# Substitutions in a minibinder against a DUF86 domain-containing protein

The target was a DUF86 domain-containing protein from unclassified Candidatus Micrarchaeota.

Target sequence: MKLDSPLFRLKHILERIEMIDLFMDCVSKKEFMENREKQEAVLRCFEIIGEAVNQLSKEFTKKHARVDWSNSVGLRIRAAHLYYSIDWNIVWDSYKNALPQFKQQIEKIIAEEENKT

Starting binder sequence: MSPMERLARLARSGDERAARSAAYLFLYLEPAIEKRKADNPDDEEVREEANAELLEMYSLMSEALERLRERQ

Folding the sequences together gives this model.
């Protein structure tokens, strides 16, 4: 699989989402706010997701316009980190309230791309 | 034991603690490999070796996550 293909980038994104889920399994907000190692690992995964989304071509993002790529969770966290010290409440909220929908969207696109004839 | 061999062992164990350790090791290794490429932009051999390592790391992490799903 080519590292620069859209399918590879999507699988890369999905893998990072699943790593976030692994780090955060059975973790409360209080536990997350008190655990620097988890905070930094989760932040790193979101930043990698944002970079991968940023590298998708305009042609590909137009093809899958159902996803609001410019406001996706990874790009929003990456942008916030460029301008501010990270607010871990925003990272937690992104995990709880944005990431599950984004994951489903990525899974659907991967399935569609793998089923082309 | 090389870091890649350690990653492979952790990723293939099938238990959640090992998979989490593999994930932390992955996050440590990936930027070092990317930096090696960035530090050697004109060296095709370095680029090819780094990309092969990255592809292996992605495959191992995907395998680790799949094993956890199958055990649930």
């Amino acid at each position: 699989m080519k590292l620069d293909s859209p399918l590879f980038r999507l699988k890369h994104i999905l893998e990072r989402i699943e790593m976030i889920d692994l780090f955060m399994d059975c973790v409360s907000k209080k536990e997350f706010m008190e655990n620097r190692e988890k905070q930094e690992a989760v932040l790193r995964c979101f930043e990698i997701i944002g970079e991968a989304v940023n590298q998708l071509s305009k042609e590909f993002t137009k093809k899958h316009a159902r996803v609001d790529w410019s406001n996706s969770v990874g790009l929003r966290i990456r942008a916030a980190h460029l301008y501010y010290s990270i607010d871990w409440n925003i990272v937690w909220d992104s995990y709880k309230n944005a990431l599950p929908q984004f994951k489903q969207q990525i899974e659907k696109i991967i399935a569609e791309e793998e089923n082309k004839t | 034991m090389s870091p890649m061999e350690r990653l492979a062992r952790l990723a293939r164990s099938g238990d959640e603690r090992a998979a989490r350790s593999a994930a932390y090791l992955f996050l440590y290794l990936e930027p070092a490999i990317e930096k090696r490429k960035a530090d050697n932009p004109d060296d095709e051999e370095v680029r090819e070796e780094a990309n092969a390592e990255l592809l292996e790391m992605y495959s191992l992490m995907s395998e680790a996550l799949e094993r956890l799903r199958e055990r649930q």

None of these binders was made or assayed, and all structures and effects on binding are computed predictions.

## 1. Position 69, glutamate

The starting binder was the first template, meaning the best design so far. Glutamate was put in place of its Arg69, which formed a salt bridge with target Glu18. Predicted binding was about the same, and the substitution was not kept. Glu69 lay near the like-charged Glu18, while binder Glu30 switched its salt bridge from target Arg16 to Arg44, and binder Met61 and Ser62 lost contacts with target Glu15. These changes do not explain why the charge reversal was tolerated.

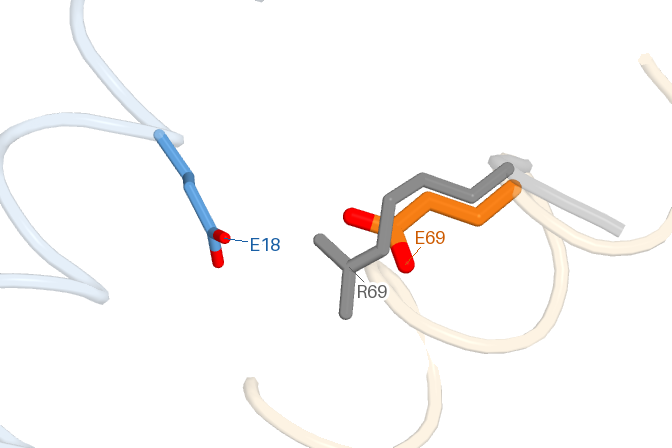
Glutamate in place of Arg69 beside target Glu18, with the old side chain in gray, the new one in orange and the target in blue. These views use one predicted model apiece and draw its polar contacts as dashes; the text goes by what most predictions agree on, which may be fewer bonds.

## 2. Position 68, isoleucine

The next design had isoleucine in place of Leu68, which only grazed target Leu22. It ranked level with the template. Ile68 made no consistent contact with the target, suggesting that this position contributed little.

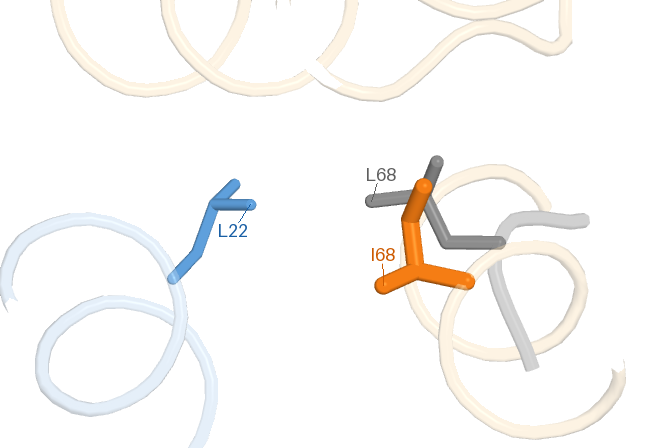
Isoleucine in place of Leu68, shown with target Leu22.

## 3. Position 65, phenylalanine

Phenylalanine was introduced in place of Leu65, which rested against target Glu18. Predicted binding hardly changed, and leucine stayed. The ring also reached target Met19 and Leu22, but binder Glu30 lost its salt bridge with target Arg16, which may have offset the added hydrophobic contact.

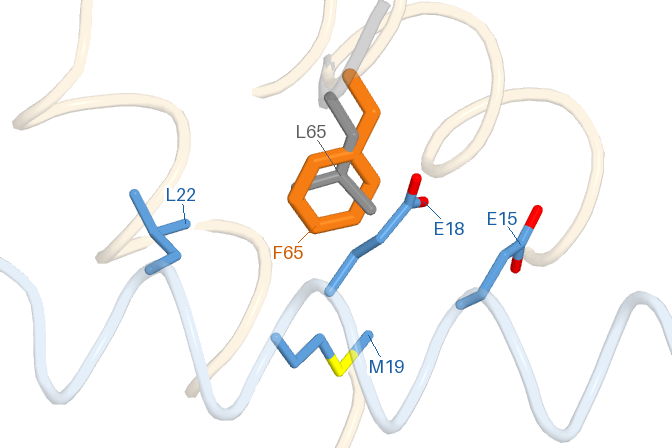
Phenylalanine in place of Leu65, with target Glu15, Glu18, Met19 and Leu22.

## 4. Position 58, tryptophan

Tryptophan was placed at binder position 58, where tyrosine lay against target Leu3, Phe8 and His12. The design scored alongside the template and was set aside. Trp58 touched target Met1 and His12 and hydrogen-bonded to Glu15, while binder Asn51 and Met61 lost their packing with target Leu3 and Met19, respectively. The larger ring appeared simply to trade contacts.

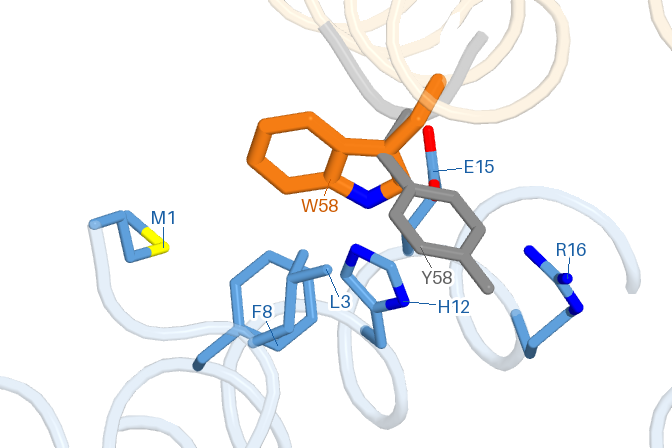
Tryptophan in place of Tyr58, among target Met1, Leu3, Phe8, His12, Glu15 and Arg16.

## 5. Position 57, glutamine

This design carried glutamine in place of Met57, which made only marginal contact with target Glu15. It ranked far worse than the template, and no reliable binding arrangement emerged. So slight a contact does not account for the loss. Methionine may instead have supported the binder's own helix packing, a role less suited to a polar amide.

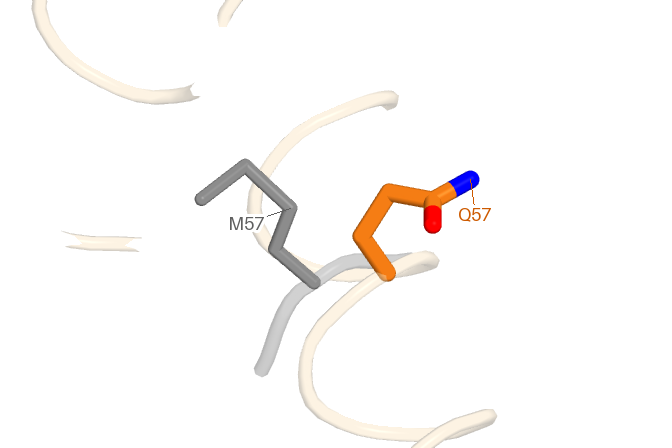
Glutamine in place of Met57, laid onto the template's pose, with no target residue near enough to draw.

## 6. Position 16, lysine

Lysine was put in place of binder Glu16, which sat in the second helix near the like-charged target Asp25. The substitution was predicted to strengthen binding, and this design became the template. Lys16 formed a salt bridge with Asp25 and lay against target Leu22. Binder Arg20 also paired with Asp25 and binder Tyr24 hydrogen-bonded to target Lys38, although binder Asn51 and Tyr58 lost their packing with target Leu3. Turning repulsion into attraction probably accounted for the gain.

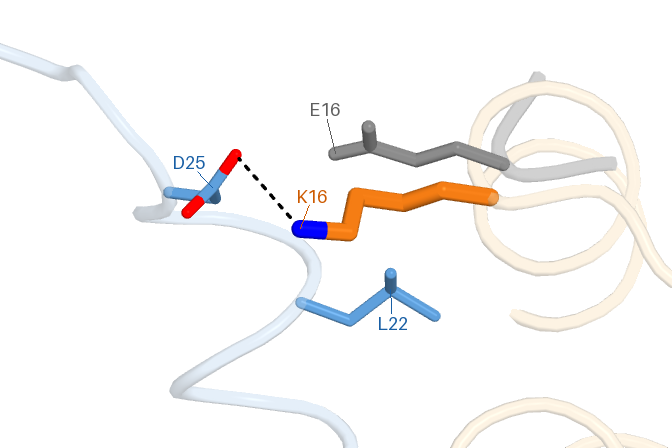
Lysine in place of Glu16, with target Leu22 and Asp25.

## 7. Position 51, aspartate

Aspartate was tried in place of Asn51, which had no persistent target contact in the new template. Predicted binding was essentially unchanged, so asparagine remained. Asp51 just brushed target Leu3, and the added charge was probably too peripheral to matter.

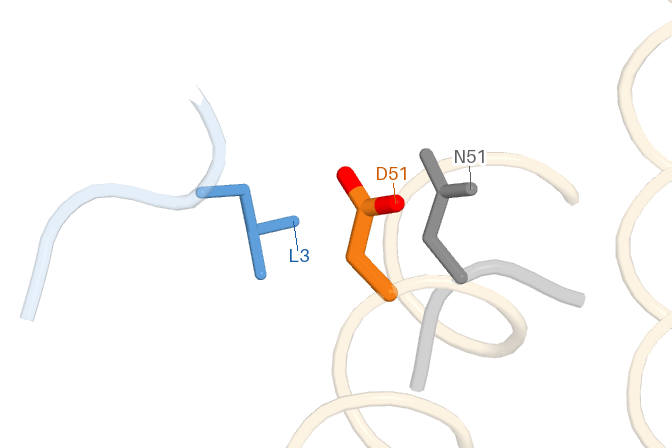
Aspartate in place of Asn51, shown with target Leu3.

## 8. Position 27, proline

Proline was introduced in place of Leu27, which nestled against target Met19, Phe23, Ala41 and Cys45. The result was a much poorer predicted binder that could not be placed on the target with confidence. Proline lacks both leucine's reach and the backbone NH needed for helical hydrogen bonding, so it probably disrupted the hydrophobic contact and the second helix together.

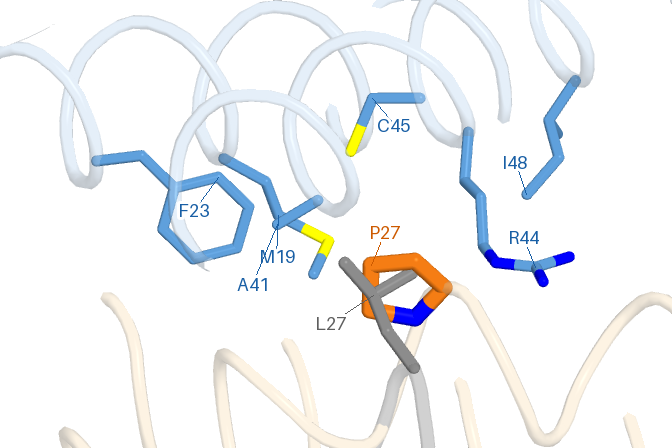
Proline in place of Leu27, with target Met19, Phe23, Ala41, Arg44, Cys45 and Ile48.

## 9. Position 58, alanine

This design had alanine in place of Tyr58, whose ring now rested on target His12. It ranked about equal to the template and was not adopted. Ala58 made only a glancing contact with target Glu15, and binder Met61 lost its packing with target Met19. Tyrosine apparently offered little net benefit in this template.

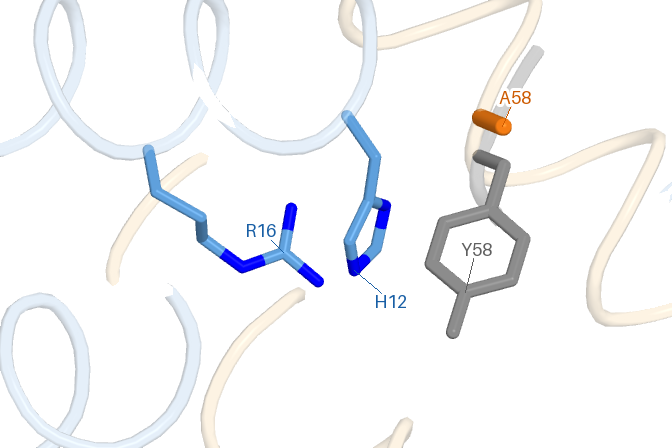
Alanine in place of Tyr58, with target His12 and Arg16.

## 10. Position 69, valine

Valine was put in place of Arg69, the salt-bridge partner of target Glu18. The design scored below the template. Val69 had no lasting target contact, and the links from binder Arg20 to target Asp25 and from binder Tyr24 to target Lys38 disappeared. Because glutamate had been tolerated here in the earlier template, the lost Glu18 salt bridge was an incomplete explanation. Valine's low helix propensity may have contributed.

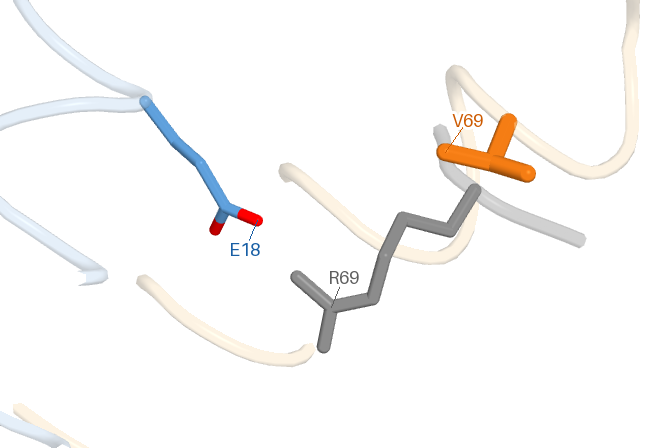
Valine in place of Arg69, shown with target Glu18.

## 11. Position 23, lysine

Lysine was introduced in place of binder Ala23, which sat against target Met19 and Phe23. Predicted binding was far weaker, and the model found no dependable position for the binder. A long, charged side chain probably could not fit where a methyl group had met this hydrophobic surface.

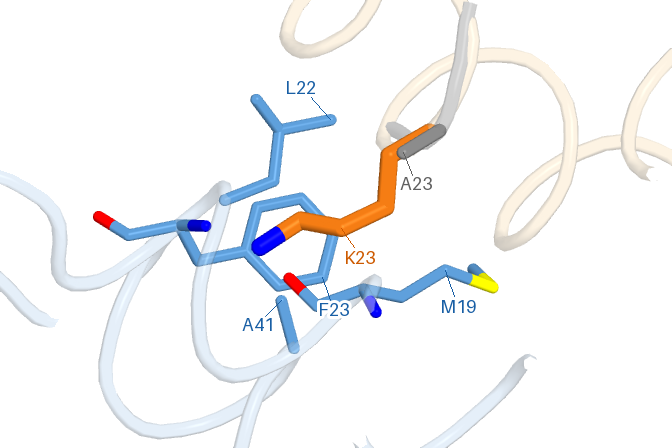
Lysine in place of Ala23, laid onto the template's pose, with target Met19, Leu22, Phe23 and Ala41.

## 12. Position 26, isoleucine

The next substitution was isoleucine in place of Phe26, whose ring lay along target Arg16. This design ranked better and became the template, now carrying Lys16 and Ile26. Isoleucine only skimmed target Arg16 and Met19, and binder Arg20 and Tyr24 lost their links to target Asp25 and Lys38. The contacts do not explain the gain, though a smaller side chain may have let the helix settle more comfortably.

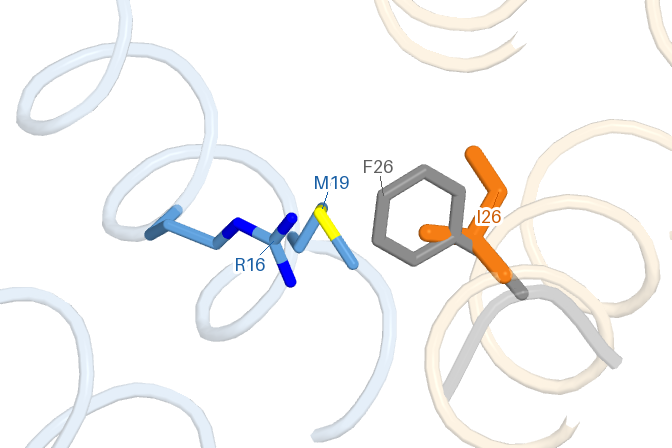
Isoleucine in place of Phe26, with target Arg16 and Met19.

## 13. Position 58, phenylalanine

Phenylalanine was put in place of Tyr58, which touched target Phe8 and His12 in this template. The design was a better predicted binder and was carried forward. Phe58 lay against target Phe8, Lys11 and Glu15, while a backbone hydrogen bond between binder Ser62 and target Glu15 was lost. Without the hydroxyl, the ring may have fitted better against Phe8 and the aliphatic portions of the charged residues. The neutral results for tryptophan and alanine in earlier templates suggested that fit mattered more than size.

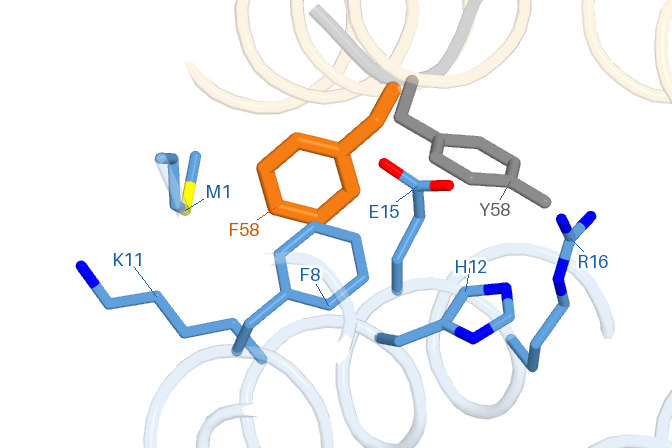
Phenylalanine in place of Tyr58, among target Met1, Phe8, Lys11, His12, Glu15 and Arg16.

## 14. Position 58, glutamate

Glutamate was then tried in place of Phe58, removing the ring that contacted target Phe8, Lys11 and Glu15. The substitution was predicted to weaken binding. Glu58 touched target Phe8, hydrogen-bonded to His12 and formed a salt bridge with Arg16, and binder Ser62 regained its backbone hydrogen bond. However, the carboxylate also lay near target Glu15. That repulsion and the loss of the ring's packing probably outweighed the new polar bonds.

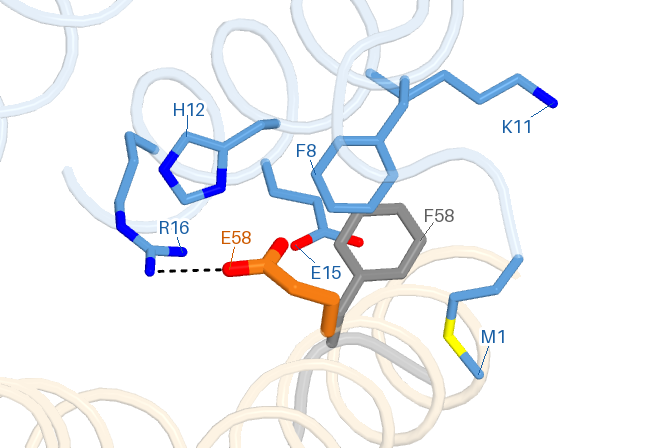
Glutamate in place of Phe58, among target Met1, Phe8, Lys11, His12, Glu15 and Arg16.

## 15. Position 61, phenylalanine

This design had phenylalanine in place of Met61, which lay against target Glu15 and Met19. It scored below the template. Phe61 contacted target Met19 and Leu22 but no longer Glu15, and binder Ile26 gained packing with Met19. The rigid ring probably fitted this space less well than flexible methionine.

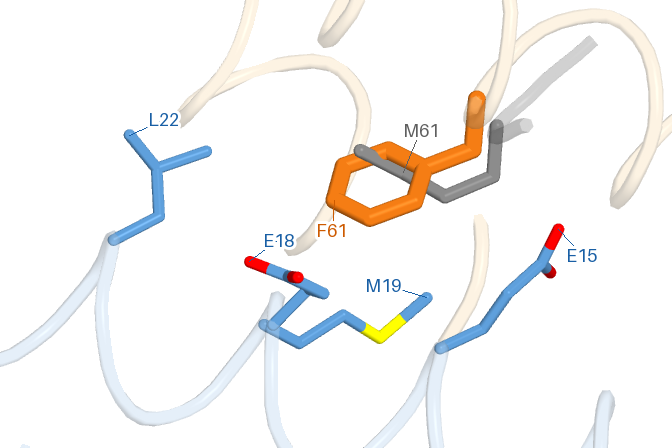
Phenylalanine in place of Met61, with target Glu15, Glu18, Met19 and Leu22.

## 16. Position 61, tryptophan

Tryptophan was also tried in place of Met61, at the same site beside target Glu15 and Met19. Predicted binding was much weaker than the template's. Trp61 kept both contacts and added target Leu22, binder Ile26 again packed with Met19, and binder Phe58 shifted from target Lys11 to His12. The penalty grew with ring size, which pointed to crowding.

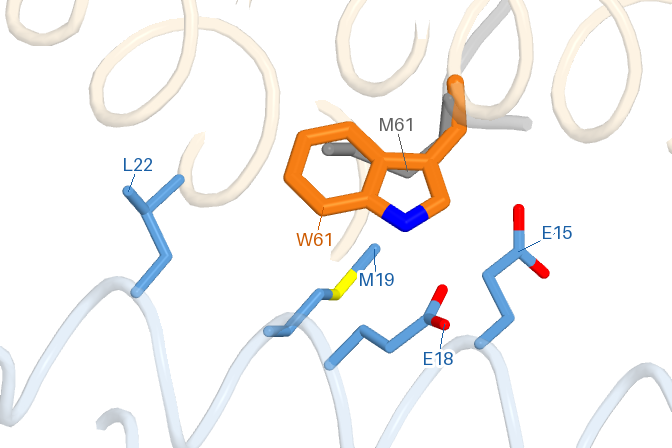
Tryptophan in place of Met61, with target Glu15, Glu18, Met19 and Leu22.

## 17. Position 62, threonine

Threonine was put in place of Ser62, which hydrogen-bonded to target Glu15. The design ranked far worse and yielded no trustworthy model of the complex. Threonine retains a hydroxyl, so its extra methyl group may have crowded the site or strained the third helix.

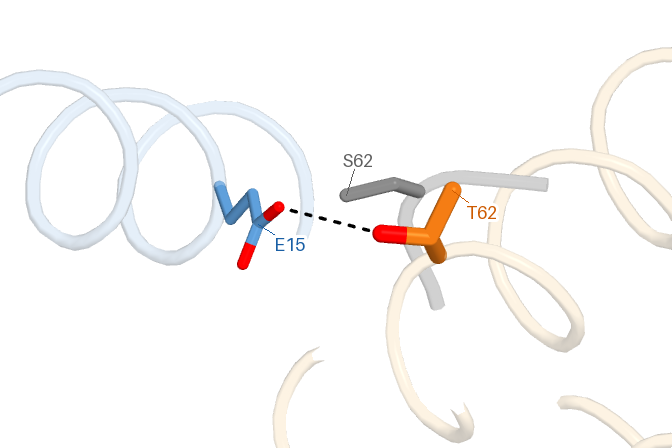
Threonine in place of Ser62, shown with target Glu15.

## 18. Position 16, glutamate

Glutamate was restored in place of binder Lys16, which touched target Leu22 and formed a salt bridge with Asp25. The reversion was a poorer predicted binder. Glu16 kept the Leu22 contact but again faced Asp25 with a like charge, supporting charge pairing as the source of lysine's advantage.

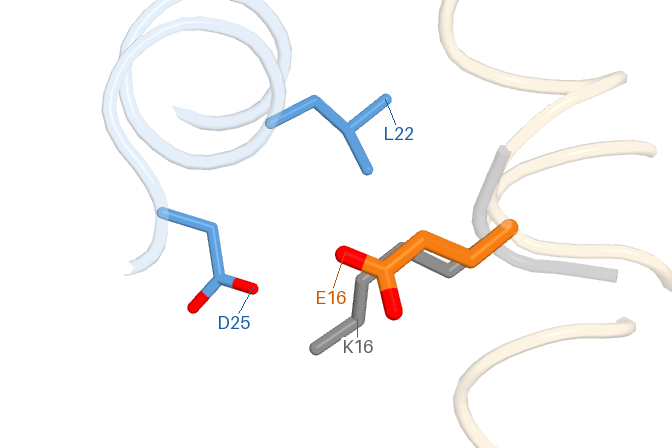
Glutamate in place of Lys16, with target Leu22 and Asp25.

## 19. Position 23, phenylalanine

Phenylalanine was introduced in place of binder Ala23, whose methyl group met target Met19 and Phe23. The design scored far below the template. The ring kept those contacts and reached target Leu22, but the third helix rearranged its packing. Binder Leu55 lost target Phe8, binder Phe58 exchanged target Lys11 and Glu15 for His12, and binder Met61 and Leu65 picked up target Arg16 and Glu15, respectively. Together with the lysine result, this suggested too little room for a large side chain, whether charged or hydrophobic.

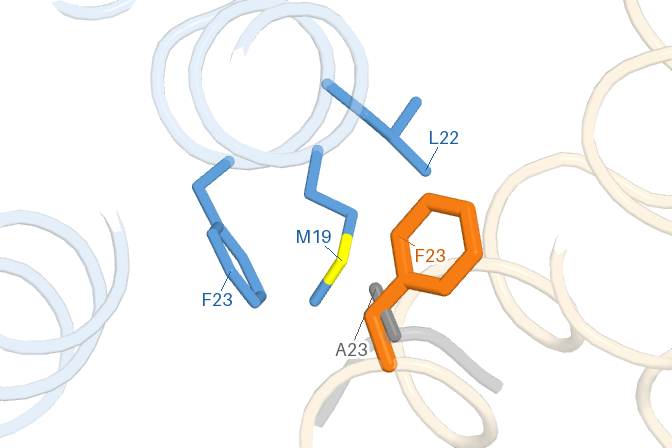
Phenylalanine in place of Ala23, with target Met19, Leu22 and Phe23.

## The final design and what the target favors

The best design was design 13, with lysine in place of Glu16, isoleucine in place of Phe26 and phenylalanine in place of Tyr58. It ranked far better than the starting binder, and its interface was predicted with confidence.

Final binder sequence: MSPMERLARLARSGDKRAARSAAYLILYLEPAIEKRKADNPDDEEVREEANAELLEMFSLMSEALERLRERQ

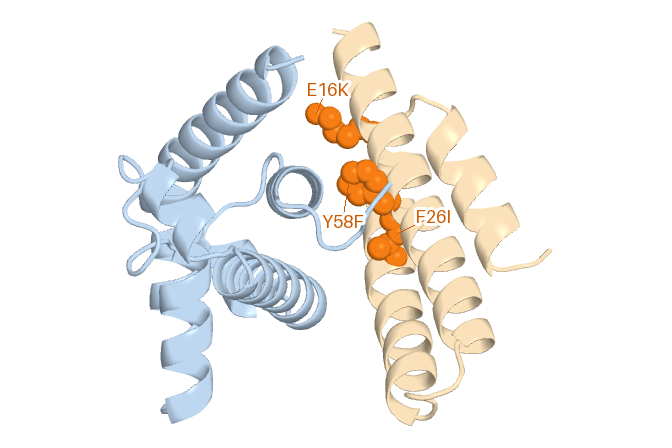
The final complex, with the target in pale blue, the binder in pale orange and the side chains that differ from the start as orange spheres.

The predictions favor close hydrophobic packing around target Met19 and Phe23. The binder supplies this through a small residue at position 23, leucine at 27 and flexible methionine at 61, with Tyr24 also covering target Phe23. At binder position 58 they favor phenylalanine, which joins Leu55 against target Phe8, and at 26 they prefer isoleucine to phenylalanine.

Among the polar contacts, they favor a positive charge at binder position 16 opposite target Asp25, and serine at 62 beside target Glu15. Binder Arg69 pairs with target Glu18, though the evidence that this matters is mixed, and the pairing of binder Glu30 with target Arg16 was not probed directly. Binder positions 51, 65 and 68 tolerated the substitutions tried.

The predictions disfavor large side chains at binder position 23, aromatic rings at 61, glutamate at 16 or 58, proline at 27, glutamine in place of Met57, and β-branching at 62 or 69. Added contacts alone did not strengthen predicted binding, and fit and charge pairing appeared to matter more.